Client: This site mixes exposed hydrophobic side chains with charges of both signs. How can an antibody cover the former and still satisfy the latter? The target is a MoeA C-terminal domain-containing protein: MQGILDPRPTIIKARLSCDVKLDPRPEYHRCILTWHHQEPLPWAQSTGNQMSSRLMSMRSANGLLMLPPKTEQYVELHKGEVVDVMVIGRL

The starting Fv is: VH: EVQLVESGGGLVQPDGSLRLSCAVSGYISVLSFSLNWIRQTPGKGLEWVASVSRLGWTNYNPSVKGRITISRDGSKNTFYLQMNSLRAEDTAVYYCAKELYSRTGYKLDVWGQGTLVTVSS VL: DIQLTQSPSSLSASVGDRVTITCRASKSLYISGVNYINWYQQKPGRAPKLLIYAASNLESGVPSRFSGSGSGTHFTLTISSLQPEDFATYYCQQFLMTPWTFGQGTKVEIK

Consultant: Every structure and effect on binding here is computed, not measured. Numbering runs sequentially along each chain, and residues without a chain label are the target's. Each trial is compared with the reference, the best design so far.

Client: Heavy-chain Leu55 rests on Pro68, Leu77 and Val83, light-chain Ile31 touches Trp35, and light-chain Ser32 hydrogen-bonds to His37 and Gln38. Do heavy-chain Leu55Tyr with light-chain Ile31Tyr and Ser32Gly weaken predicted binding?

Consultant: Yes, so the reference stands. Heavy-chain Tyr55 reaches Tyr74 and Glu81 but leaves Val83, and the glycine, lacking a hydroxyl, drops the His37 bond. Those losses may outweigh the gains.

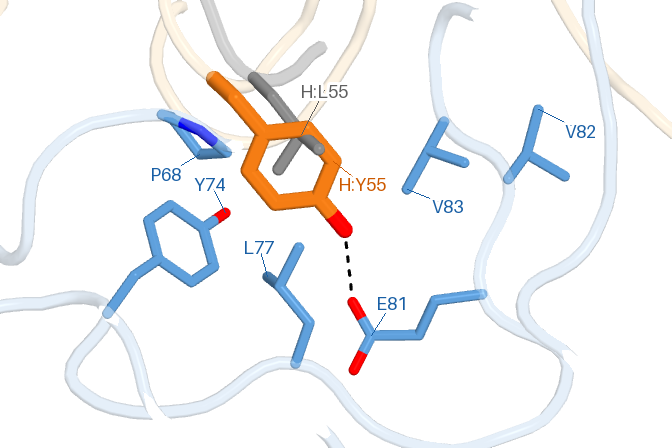
Heavy-chain Leu55Tyr near Pro68, Tyr74 and Leu77, with the old side chain gray, the new orange and the target blue. Throughout, dashed lines are the polar contacts of just the one model drawn; the text counts only contacts that most of the models share.

Client: Heavy-chain Arg103 grazes Gln38 and Pro40, while its loop neighbours Tyr106 and Leu108 make no lasting contact. Would Arg103Lys, Tyr106Trp and Leu108Phe make modelled binding worse or better?

Consultant: Better, and all three carry forward. The larger tryptophan ring just reaches Lys13 and Leu41, which may help.

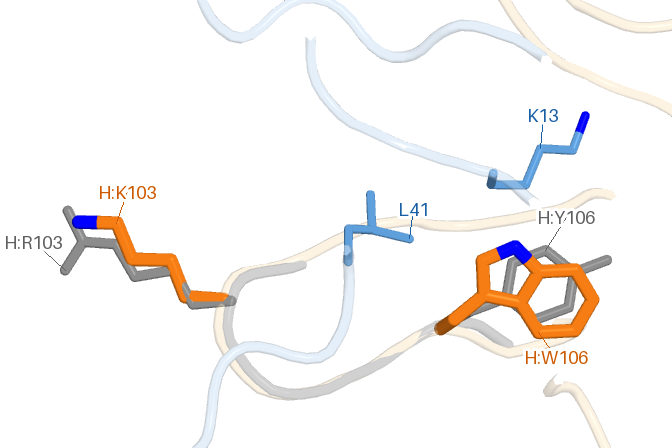
Heavy-chain Arg103Lys and Tyr106Trp with Lys13 and Leu41.

Client: Characterise the outcome of heavy-chain Leu31Phe and Lys107Phe, both out of contact, with light-chain Trp100Tyr, which brushes Ile11.

Consultant: Improved predicted binding, giving a new reference. The new light-chain tyrosine skims Lys13, heavy-chain Phe31 skims Tyr74, and heavy-chain Trp106 settles against Lys13. Aromatic rings suit lysine's long hydrocarbon stem, a plausible benefit.

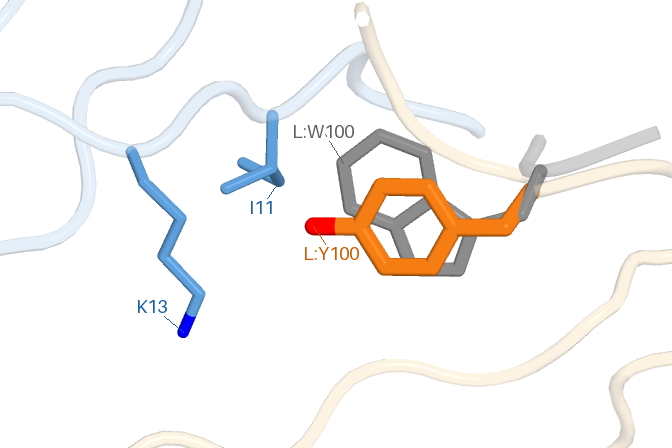
Light-chain Trp100Tyr with Ile11 and Lys13.

Client: Heavy-chain Thr58 has no stable contact, and heavy-chain Thr104 grazes Pro40. Any penalty from Thr58Pro and Thr104Ser?

Consultant: None; a bonus is predicted, and both stay. Nearby, heavy-chain Asn59 gains a hydrogen bond to Asp84. Proline may stiffen that loop usefully, though its effect isn't isolated.

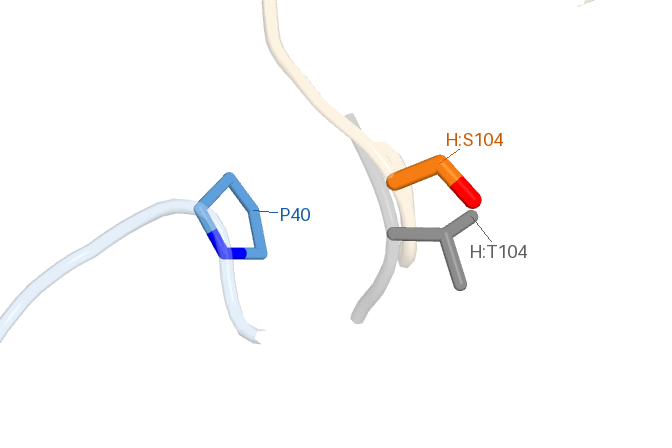
Heavy-chain Thr104Ser beside Pro40.

Client: Do heavy-chain Ser34Asp, at a noncontact position, and light-chain Ser32Gly, at the His37 and Gln38 contact, weaken binding?

Consultant: Yes, greatly, by prediction. The aspartate pairs with Lys13 but sits near Asp84, while heavy-chain Glu99 loses its Lys13 salt bridge. The His37 bond goes too. Crowded negative charges probably contribute.

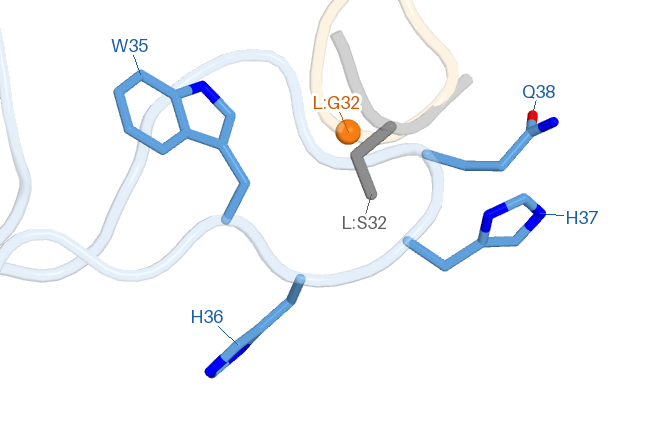
Light-chain Ser32Gly beside Trp35, His36, His37 and Gln38.

Client: Light-chain Tyr36 hydrogen-bonds to Trp35 and the Pro40 backbone, and lies against Pro40. Heavy-chain Ser53 brushes Asp84, and light-chain Tyr100 brushes Lys13. Would heavy-chain Ser53Gly with light-chain Tyr36Val and Tyr100Phe be worse or better?

Consultant: Far worse: no reliable complex is predicted. Valine can supply neither of tyrosine's hydrogen bonds, one possible cause.

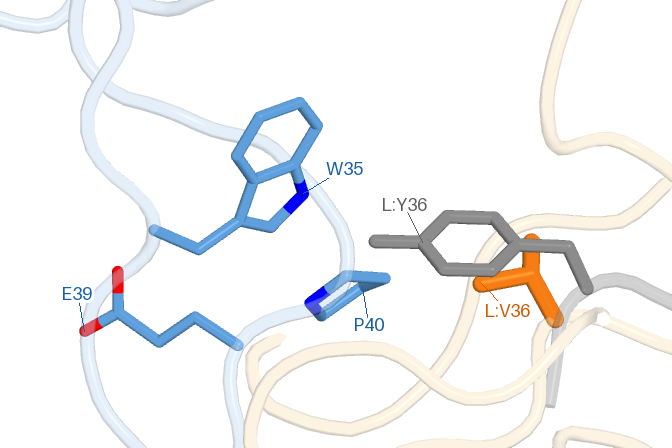
Light-chain Tyr36Val with Trp35, Glu39 and Pro40.

Client: Heavy-chain Asn59 touches Ile11 and Asp84, and light-chain Val34 covers Gln38 through Pro40. Characterise heavy-chain Asn59Arg with light-chain Val34Tyr and Tyr100Thr, beside Lys13.

Consultant: Severely impaired predicted binding, despite a new arginine salt bridge to Asp84. The threonine falls short of Lys13, and heavy-chain Trp57 leaves Tyr28. The new bulk may disturb the fit.

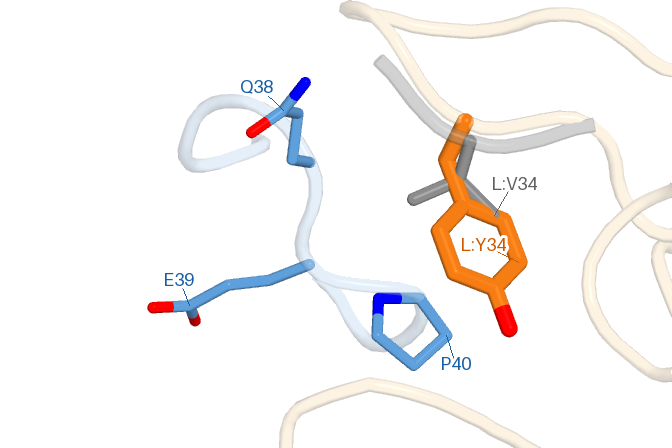
Light-chain Val34Tyr along Gln38, Glu39 and Pro40.

Client: Any penalty from light-chain Ile31Val and Tyr100Thr, shortening the residues at Trp35 and Lys13?

Consultant: Yes, a large predicted one. Neither replacement keeps its contact, suggesting that reach matters at one or both positions.

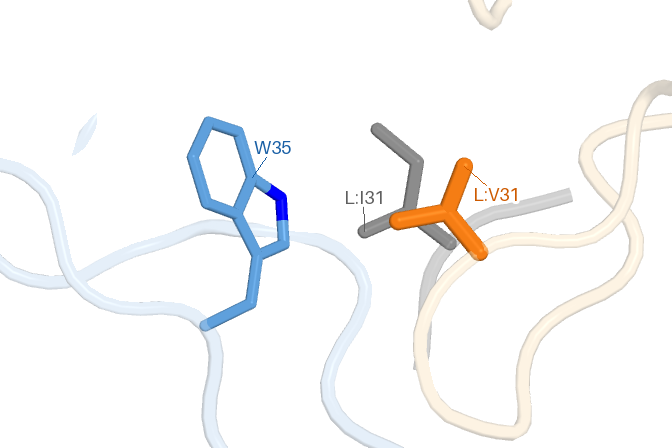
Light-chain Ile31Val beside Trp35.

Client: Heavy-chain Tyr101 hydrogen-bonds to Lys13 and nestles against it, Leu41 and Val82. Does Tyr101His, with light-chain Val34Thr over Gln38 through Pro40, weaken binding?

Consultant: No, predicted binding is about unchanged, and the reference stays. The histidine retains only Lys13 packing and the threonine only Pro40, so the other contacts seem dispensable.

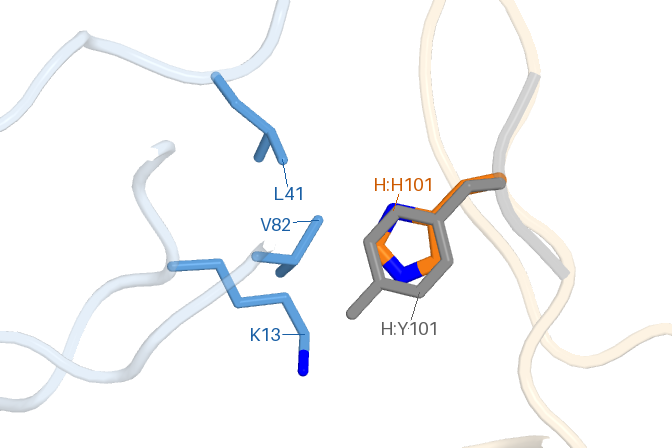
Heavy-chain Tyr101His with Lys13, Leu41 and Val82.

Client: Would heavy-chain Phe31His, by Tyr74, plus light-chain Tyr36Phe, at Trp35 and Pro40, and Tyr100Asp, by Lys13, be worse or better?

Consultant: Much worse, with no trustworthy modelled arrangement. Phenylalanine keeps the ring but lacks the hydrogen-bonding hydroxyl, though the other mutations could be responsible.

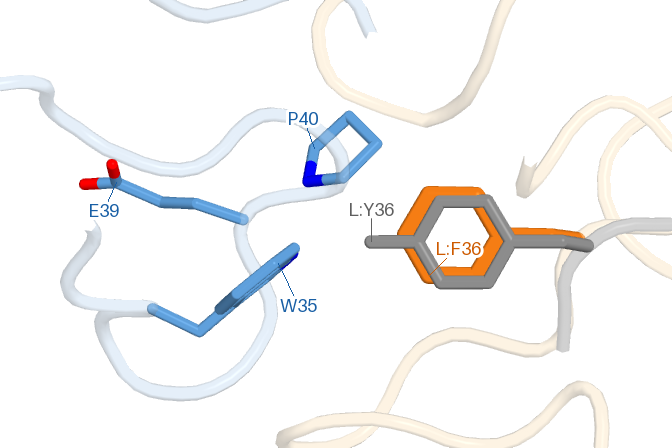
Light-chain Tyr36Phe with Trp35, Glu39 and Pro40.

Client: Characterise heavy-chain Ser104Thr, near Pro40, and Trp106Asn, on Lys13, with light-chain Val34Ser, over Gln38 through Pro40.

Consultant: Strongly impaired predicted binding. Lys13 loses both the tryptophan and its salt bridge. The serine keeps only Pro40, but so does the tolerated threonine, which points toward the missing ring.

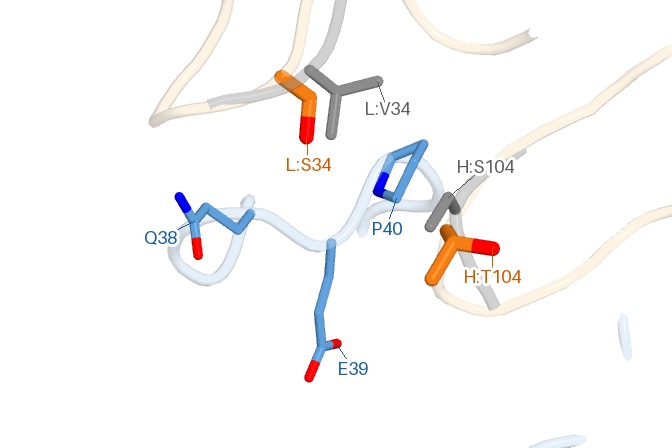
Light-chain Val34Ser and heavy-chain Ser104Thr with Gln38, Glu39 and Pro40.

Client: Any penalty from heavy-chain Ser102Thr, grazing Pro40, and Trp106Tyr, on Lys13, with noncontacting light-chain Glu59Gln?

Consultant: Yes, a penalty is predicted. The smaller ring only skims Lys13, and heavy-chain Tyr101 loses its hydrogen bond there. Poorer coverage of the lysine may be why.

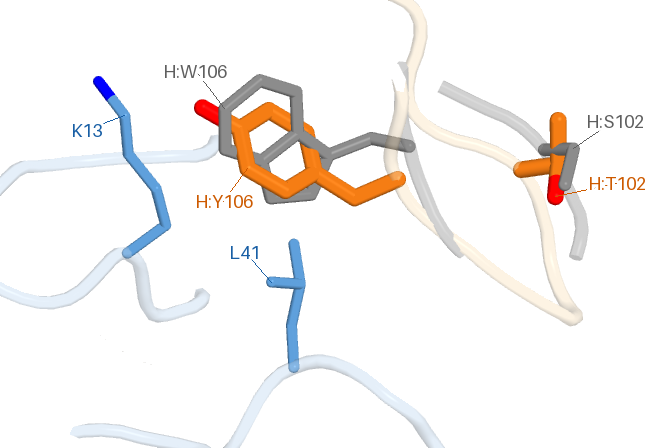
Heavy-chain Trp106Tyr and Ser102Thr with Lys13 and Leu41.

Client: Do heavy-chain Ser102Phe, at the edge of Pro40, and light-chain Tyr36Asp, at Trp35 and Pro40, weaken binding?

Consultant: Yes, sharply, in the prediction. Neither new residue holds a contact, and heavy-chain Tyr101 leaves Lys13. Aspartate is probably too short to replace tyrosine.

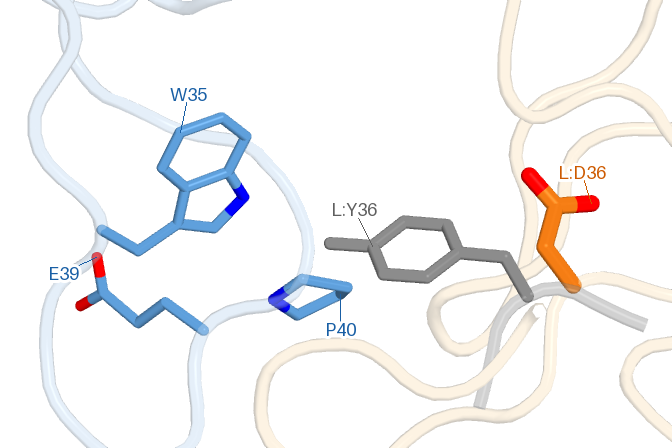
Light-chain Tyr36Asp with Trp35, Glu39 and Pro40.

Client: On the heavy chain, Phe31 brushes Tyr74, Arg54 binds Tyr74 and Glu81, and Glu99 pairs with Lys13. Would Phe31Ile, Arg54Met and Glu99Trp be worse or better?

Consultant: Far worse, as modelled. The antibody docks differently, with the methionine on Pro26. Removing two salt bridges plausibly frees it to shift.

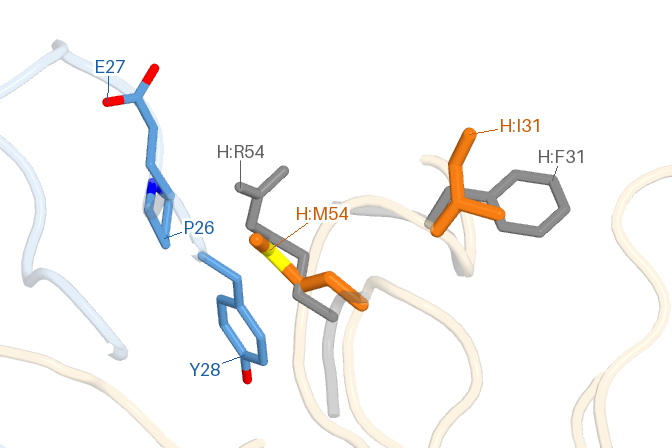
Heavy-chain Arg54Met and Phe31Ile near Pro26, Glu27 and Tyr28, with the old binder laid onto the new pose.

Client: Heavy-chain Trp57 spans Pro26, Tyr28 and Met66 through Pro68. Characterise Trp57Leu with heavy-chain Trp106Glu, on Lys13, and light-chain Leu96Ile, grazing Ile12.

Consultant: Badly impaired predicted binding. The leucine reaches only Met66 and Asp84, and the glutamate touches Leu41 without pairing with Lys13. Both surfaces seem to prefer broad rings.

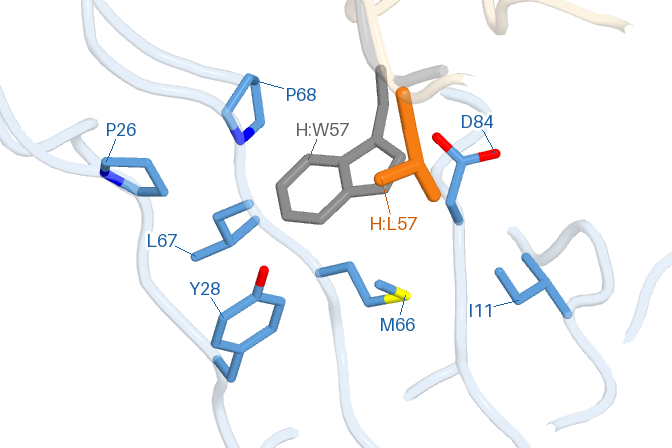
Heavy-chain Trp57Leu with Pro26, Tyr28, Met66, Leu67 and Pro68.

Client: Any penalty from heavy-chain Glu99Asp, at the Lys13 salt bridge, with light-chain Ile31Pro, on Trp35, and Leu96Lys, near Ile12?

Consultant: Yes, a heavy one, with no dependable complex predicted. A shorter acid might miss Lys13, or proline might distort the loop, but there are no contacts to judge by.

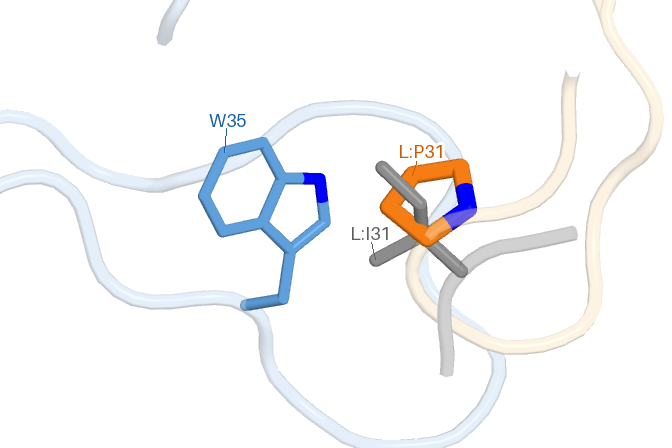
Light-chain Ile31Pro beside Trp35.

Client: Which design comes out best?

Consultant: The fourth trial's, with heavy-chain Leu31Phe, Thr58Pro, Arg103Lys, Thr104Ser, Tyr106Trp, Lys107Phe and Leu108Phe, plus light-chain Trp100Tyr. Its predicted binding is far better than the start's, with a confidently modelled interface: VH: EVQLVESGGGLVQPDGSLRLSCAVSGYISVFSFSLNWIRQTPGKGLEWVASVSRLGWPNYNPSVKGRITISRDGSKNTFYLQMNSLRAEDTAVYYCAKELYSKSGWFFDVWGQGTLVTVSS VL: DIQLTQSPSSLSASVGDRVTITCRASKSLYISGVNYINWYQQKPGRAPKLLIYAASNLESGVPSRFSGSGSGTHFTLTISSLQPEDFATYYCQQFLMTPYTFGQGTKVEIK

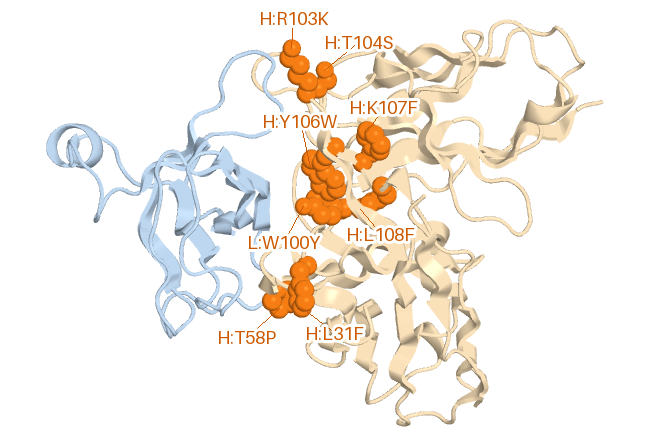
The final complex, target pale blue and binder pale orange, with side chains that differ from the start as orange spheres.

Client: What does this target want?

Consultant: The mutations come in groups, so individual roles are inferred. The predictions favor surrounding Lys13 with an acid and aromatic rings, here heavy-chain Glu99, Trp106 and Tyr101, with histidine tolerated for the last. They favor heavy-chain Trp57 across the Pro26 and Met66 patch, heavy-chain Arg54 opposite Glu81, and neutral heavy-chain Asn59 at Asp84.

On the light chain, they favor Tyr36 bonding to Trp35 and Pro40, Ile31 against Trp35, the Ser32 hydroxyl at His37, and Tyr100 near Lys13. Light-chain Thr98 also hydrogen-bonds to the Ile11 backbone, though no trial varies it. Avoid shrinking the tryptophans, removing the salt bridges or adding an acid beside Asp84.